The target was the DUF7344 domain-containing protein from Natrialbaceae. Its binding site was a largely helical, acidic surface with exposed hydrophobic and aromatic side chains, bordered by loops and a strand.

Target sequence: MTDDGDGRDGPDCSPSPDGDRQARIDELLAALADVRRRYVLYYLRNEHQASLTETARQVAAWDCDRSPSAVRDETLEGVEIELYHVHLPMLEEADVLEYDERSEQLVFRDPPSLVECCLDQCLDGDLEE

Starting design, a 63-residue minibinder: LFYFSKRLLEEAKKAPRDYLKMIAAFHRFRRALRAAGGDDDERDRAYLEYERAMRRIFEEFDQ

The predicted pose of the binder on its target:
């Protein structure tokens, strides 16, 4: 018996184009193409949920190679605004986290294996300790 | 509400006074959201004021 394509007499079912899958891969890789976005994901992978300020503090700490308690307010404030306007929109669009404006909480969304593998490969290079 | 490109934010950092205004406006916005709590009208007002502040700052980049 040959495969005749399932007999599409009913409504037209468009096949899922390879472009949709490739666009998703591009979206995920774009989300990872920034060190601060990767820092956010390292942190939330461990914490599952954290406030914008808590997340920004750890990101700033890694950026400055300091402990979180040593992060200056000015540095923290700069990271907060950057996360809010630049990085969180991209990460939410990629569906790897969710930001709740009312609670100011970031919630980790289990990412696809592509993202997990990339984070694992980048971790040692990103966090040199 | 509105999104920055990373390039736009990096250009703002080259103008330290304008960057400090952005930081101050952002903190006023977050304080207003916290004060509003679940009050949707107060939250909408906070978003509008923030948007206006940011538009004014970015218009100054163009001279």
């Amino acid at each position: 018996m040959t495969d005749d394509g399932d007999g599409r007499d009913g409504p037209d079912c468009s096949p899922s184009p390879d472009g949709d899958r490739q666009a998703r891969i591009d979206e995920l890789l774009a989300a990872l193409a920034d060190v601060r976005r990767r820092y956010v994901l390292y942190y939330l992978r461990n914490e599952h949920q954290a406030s914008l300020t808590e997340t920004a503090r750890q990101v700033a700490a890694w950026d400055c190679d300091r402990s979180p308690s040593a992060v200056r307010d000015e540095t923290l404030e700069g990271v907060e605004i950057e996360l809010y306007h630049v990085h969180l929109p991209m990460l939410e669009e990629a569906d790897v986290l969710e930001y709740d404006e009312r609670s100011e909480q970031l919630v980790f969304r289990d990412p696809p294996s592509l993202v997990e593998c990339c984070l694992d490969q980048c971790l040692d290079g990103d966090l040199e300790e | 509400l509105f999104y920055f490109s990373k390039r736009l934010l990096e250009e703002a950092k080259k103008a330290p006074r304008d960057y400090l205004k952005m930081i101050a406006a952002f903190h006023r916005f977050r304080r207003a959201l916290r004060a509003a709590g679940g009050d949707d009208d107060e939250r909408d007002r906070a978003y509008l004021e923030y948007e206006r502040a940011m538009r004014r700052i970015f218009e100054e980049f163009d001279q």

All structures were computed, and every binding outcome was judged from the modelled interface rather than measured.

The site centred on the target's helical stretch from E77 to P89, flanked by D34, L52, T53, E101, R102 and E104. The binder presented an N-terminal loop and three helices, with helix 2 lying against target I81 and Y84. Each variant was made from, and compared with, the best design so far, termed the template.

The combination of F4Y, I23S and L33Y was predicted to impair binding severely. Binder F4, in the N-terminal loop, had packed against target H85 and shared a backbone hydrogen bond with it. In helix 2, I23 had rested on target E77 and I81, while L33 only grazed E101. The variant could not be placed reliably on the target. Serine would remove nonpolar surface and the tyrosines would add bulk and polarity, but the loss could not be assigned to any single change. The starting design remained the template.

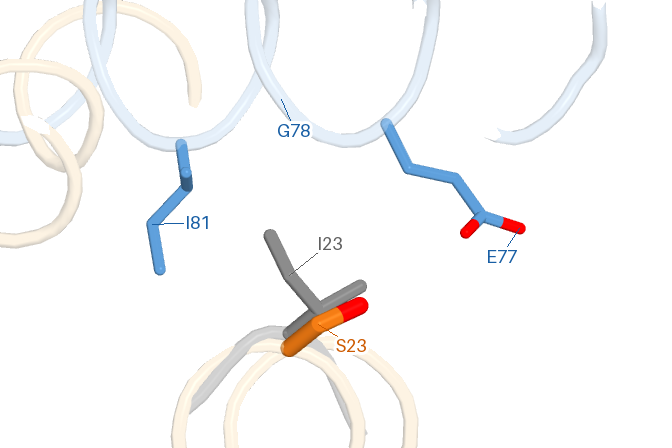
I23S near target E77, G78 and I81, with the variant overlaid on the earlier pose, the old side chain in gray, the new one in orange and target residues in blue. Only one of the repeated predictions is pictured each time, with dashes for its possible hydrogen bonds; some don't hold up in repeat predictions, and the text doesn't count them.

F26M, in helix 2, had a strongly negative predicted effect. The phenylalanine had lain against target E80, I81 and Y84 at the centre of the site, and with methionine no dependable pose emerged. Since both residues are hydrophobic, the result suggested that this patch favors the broad, rigid face of a ring over a flexible chain.

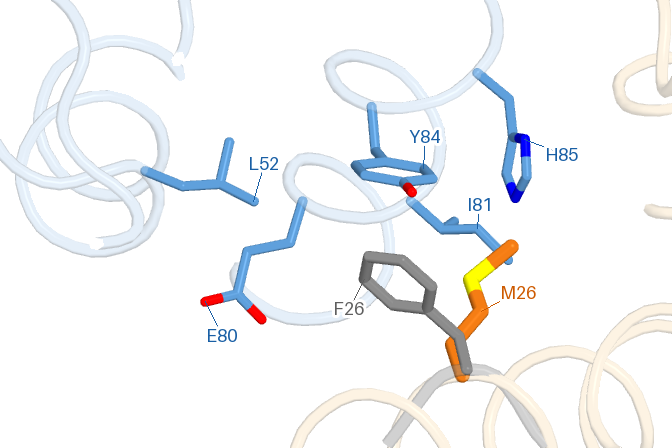
F26M overlaid on the earlier pose, with target L52, E80, I81, Y84 and H85.

R43Y, in helix 3, was predicted to improve binding. The arginine had placed its positive charge close to target R102, whereas the tyrosine packed against that residue. Binder Y47 also gained packing on target E101. The change probably relieved repulsion while offering a flat ring for the target's arginine to lie against. This variant became the template.

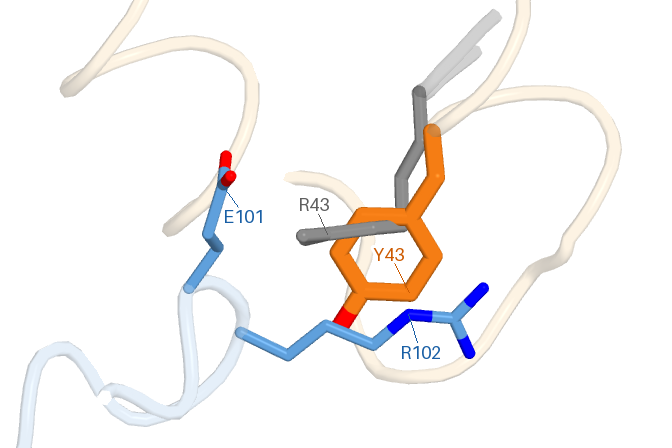
R43Y beside target E101 and R102.

For I23L, the predicted effect was strongly negative. Binder I23 had packed on target E77 and I81, and its replacement left the position of the binder uncertain. Leucine has the same size as isoleucine but branches farther from the backbone, so local fit may have mattered on this template, although no reliable contacts were available to confirm it.

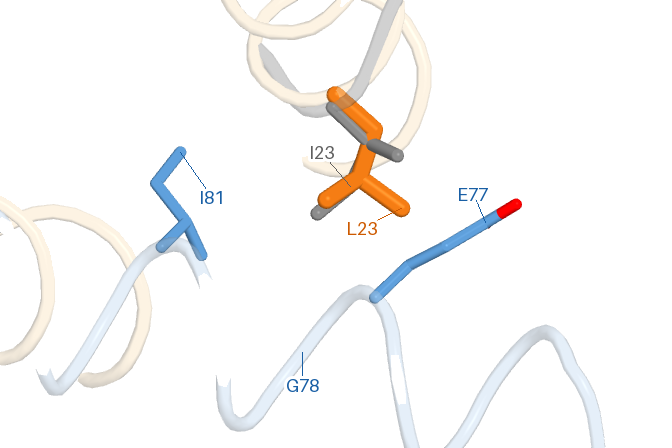
I23L overlaid on the earlier pose, with target E77, G78 and I81.

Y50F, in helix 3, was predicted to impair binding greatly. The tyrosine had both packed on target H85 and formed a hydrogen bond with it, and the variant yielded no well-defined complex. Phenylalanine retains the ring and lacks only the hydroxyl, which pointed to the hydrogen bond as an important anchor.

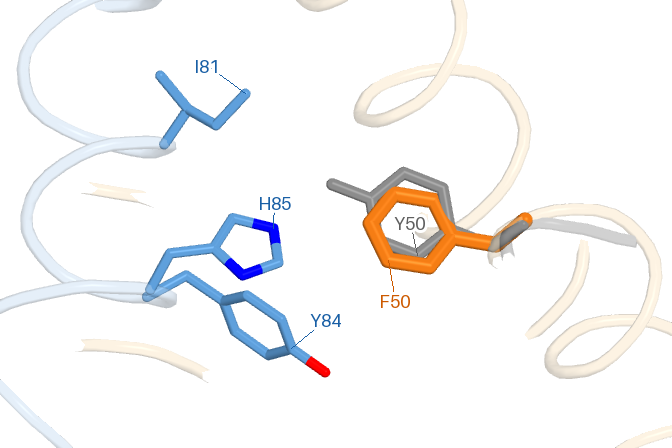
Y50F overlaid on the earlier pose, with target I81, Y84 and H85.

Predicted binding fell sharply with R30I in helix 2. The arginine had packed on target L52, hydrogen-bonded to T53 and formed salt bridges with E80 and E104. No convincing placement was found for the variant. A short, nonpolar side chain could provide neither the reach nor the charge for this network, which likely accounted for the loss.

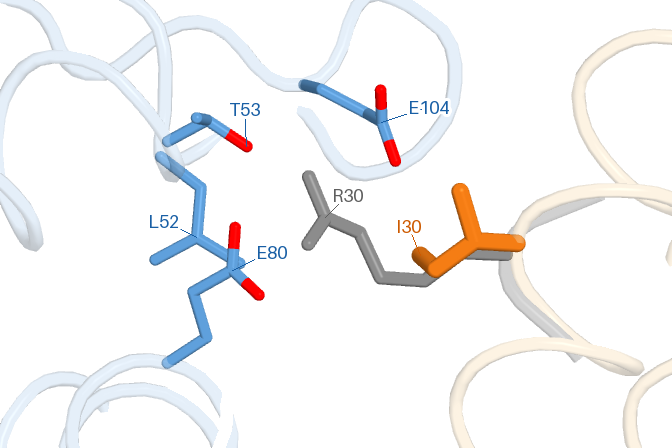
R30I overlaid on the earlier pose, with target L52, T53, E80 and E104.

Y19G, also in helix 2, had a large negative effect on predicted binding. The tyrosine had only brushed target G78 and I81, and glycine made no persistent contact. Binder I23 lost its packing on I81, while K6 gained packing on target V86. These small shifts did not readily explain so large an effect. The tyrosine may have supported the local structure, and glycine tends to destabilize helices.

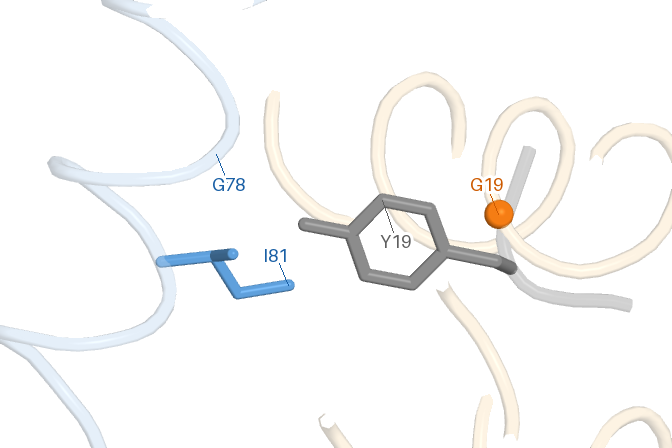
Y19G near target G78 and I81.

The predicted effect of H27V in helix 2 was positive. In the template, the histidine had packed on target E77 and hydrogen-bonded to it, and valine kept only the packing. The hydrogen bond thus appeared dispensable, perhaps because an exposed glutamate is served as well by water. A compact side chain may have fitted better, though the contacts did not establish this. The change was carried forward.

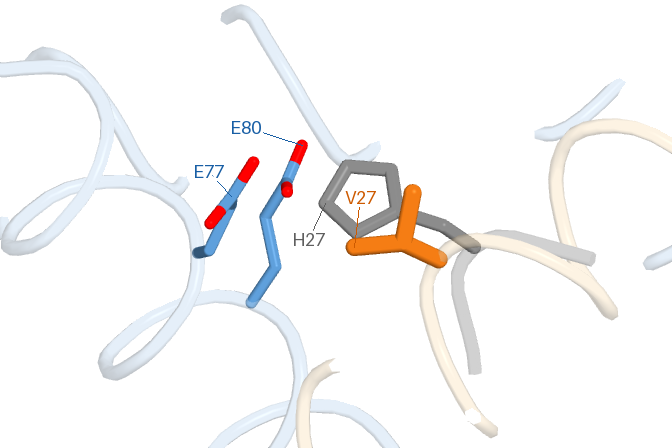
H27V beside target E77 and E80.

K6E, in helix 1, was predicted to impair binding markedly. The lysine had formed a salt bridge with target D34. Glutamate found a different partner in target R37 but brought a negative charge close to D34. The new pairing evidently did not make up for turning an attraction into a repulsion, and K6 was retained.

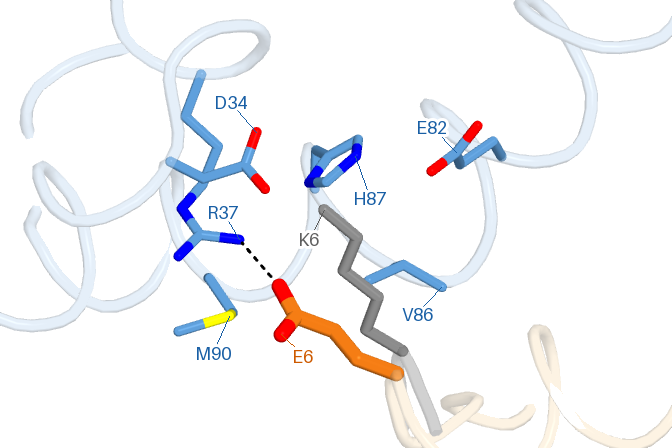
K6E among target D34, R37, E82, V86, H87 and M90.

Together, Y19W, V27L and Y47L were predicted to impair binding. In helix 2, W19 packed on target G78 and I81 more fully than tyrosine had, and L27 kept the contact with E77. In helix 3, L47 barely reached target E101, giving up the hydrogen bond and packing of Y47. Elsewhere, binder Y3 gained packing on target V86, M22 packed on I81 and Y43 hydrogen-bonded to E101, while I23 lost contact with I81. Removing the polar group at binder position 47 was a plausible cause, but it was not tested alone. None of these changes was kept.

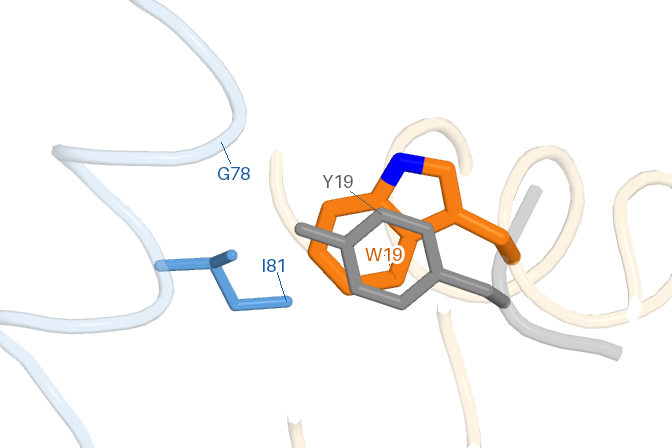
Y19W against target G78 and I81.

With Y19R, the predicted effect was strongly negative. The arginine made only glancing contact with target E74 and G78, in place of the tyrosine's light contact with G78 and I81. Binder I23 again lost its packing on I81, as it had whenever Y19 was replaced up to this point. This suggested that the tyrosine helped to seat this end of helix 2, although the contacts left the size of the effect unexplained.

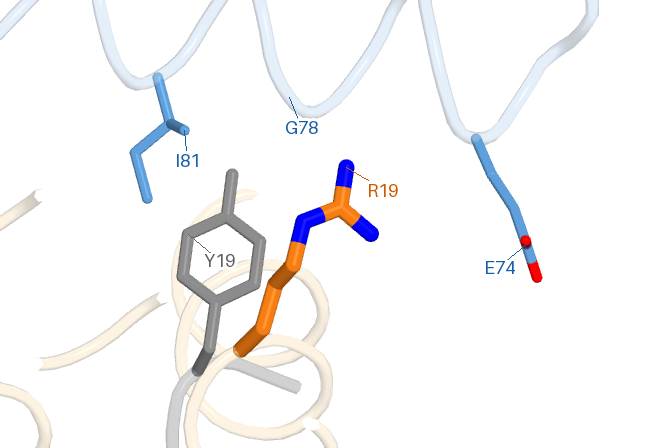
Y19R near target E74, G78 and I81.

E10L, A12M and Y47H were jointly predicted to improve binding. In helix 1, binder E10 had sat close to the similarly charged target E82, and leucine removed this apposition without forming a lasting contact. Neither alanine nor methionine at binder position 12 engaged the target consistently. H47 preserved the hydrogen bond to target E101 but not the packing. In addition, binder M22 packed on target I81, and Y43 gained a hydrogen bond to E101. Reduced repulsion with the polar contact intact was a reasonable interpretation, but individual contributions were not resolved. All three changes entered the template.

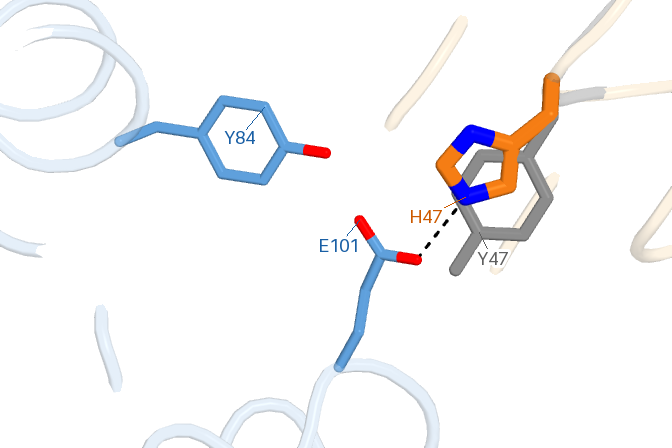
Y47H beside target Y84 and E101.

On this template, I23L left predicted binding essentially unchanged. Leucine kept the packing on target E77 and lost that on I81. The contrast with its earlier, severe effect suggested that tolerance depended on the rest of the binder, perhaps because the intervening changes had made the interface more robust. It also indicated that losing this I81 contact was not always costly. Isoleucine was retained.

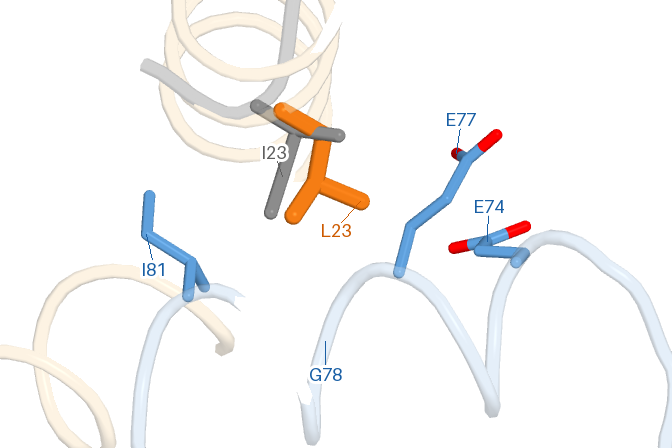
I23L with target E74, E77, G78 and I81.

M22A, in helix 2, had a negative predicted effect. Methionine had packed on target I81, which alanine scarcely reached. The N-terminal loop also loosened: binder F2 and F4 lost their backbone hydrogen bonds to target H85, and Y3 lost its packing on P89. The long hydrophobic side chain may therefore have both covered I81 and helped to position the binder for these more distant contacts.

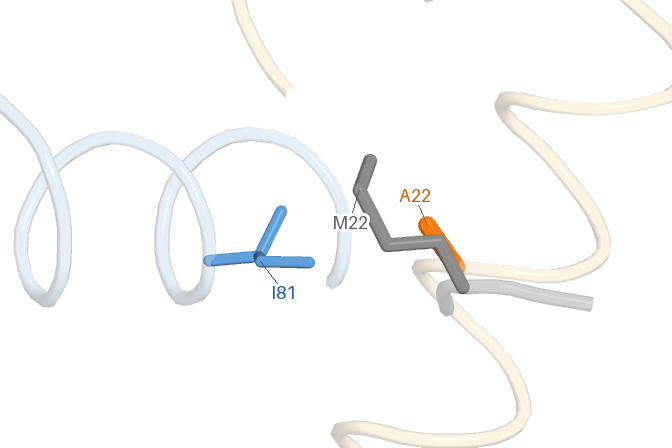
M22A beside target I81.

S5P, in the N-terminal loop, was predicted to be about neutral. Serine had made marginal contact with target V86, and proline had no regular partner. Binder F2 gained packing on target H85 and K6 gained a salt bridge with E82, without evident net benefit. This peripheral position appeared to tolerate a more constrained backbone, and the template stayed as it was.

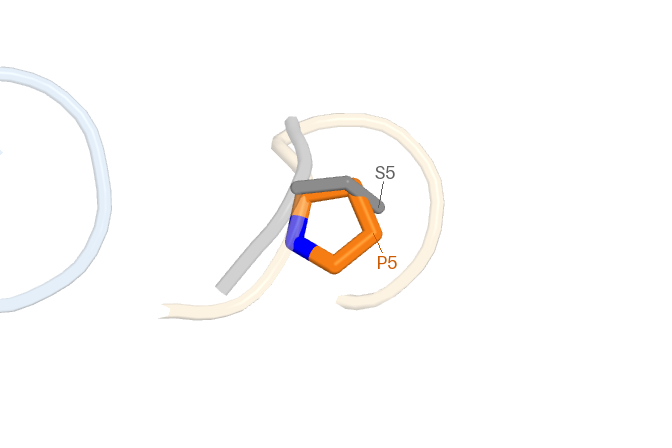
S5P, with no target residue close enough to be drawn.

The set of Y19R, V27K and Y43R was predicted to impair binding substantially. Each new side chain formed a salt bridge: R19 with target E74, K27 with E77 and R43 with E101. These replaced the faint contact of Y19 with G78, the packing of V27 on E77, and the hydrogen bond to E101 and packing on E101 and R102 made by Y43. R43 also restored a positive charge next to target R102. Binder L8 gained packing on target I81 and H85, and M12 on G78, but the loop lost its backbone bonds to H85 and its contact with P89. The new ion pairs apparently did not offset the repulsion and displaced contacts. Arginine had already fared poorly at binder positions 19 and 43, whereas the contribution of V27K was unknown. The variant was discarded.

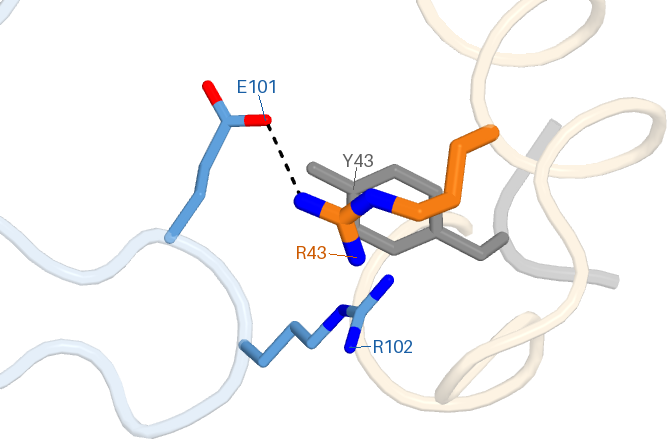
Y43R beside target E101 and R102.

The best design overall carried E10L, A12M, H27V, R43Y and Y47H. It was predicted to bind far better than the starting design, with a confidently modelled interface.

Final sequence: LFYFSKRLLLEMKKAPRDYLKMIAAFVRFRRALRAAGGDDDEYDRAHLEYERAMRRIFEEFDQ

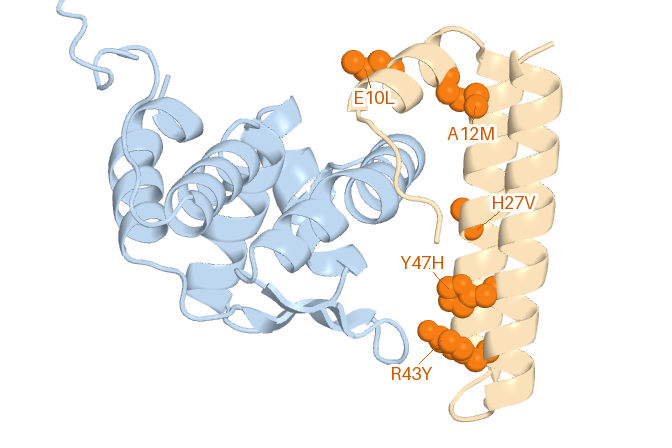
The whole final complex, with the target in pale blue, the binder in pale orange and side chains that differ from the start as orange spheres.

The predictions favored a hydrophobic centre over target I81 and Y84, with an aromatic ring at binder position 26 and a long nonpolar side chain at 22, supported by I23 and F29. Target H85 was best served by the hydroxyl-bearing Y50, accompanied by backbone hydrogen bonds from binder F2 and F4. Positive charge was favored at specific positions, namely binder R30 facing target E80 and E104 and K6 facing D34, while K13 and R34 also paired with target glutamates. The preferred designs had a compact nonpolar residue at binder position 27, a neutral aromatic at 43 against target R102 and, less certainly, a hydrogen-bonding residue at 47 for E101. Tyrosine remained the preferred residue at binder position 19 despite its slight contact. The predictions argued against placing like charges near target D34, R102 and possibly E82, trimming the central side chains, or exchanging established packing for extra salt bridges simply because the surface is acidic.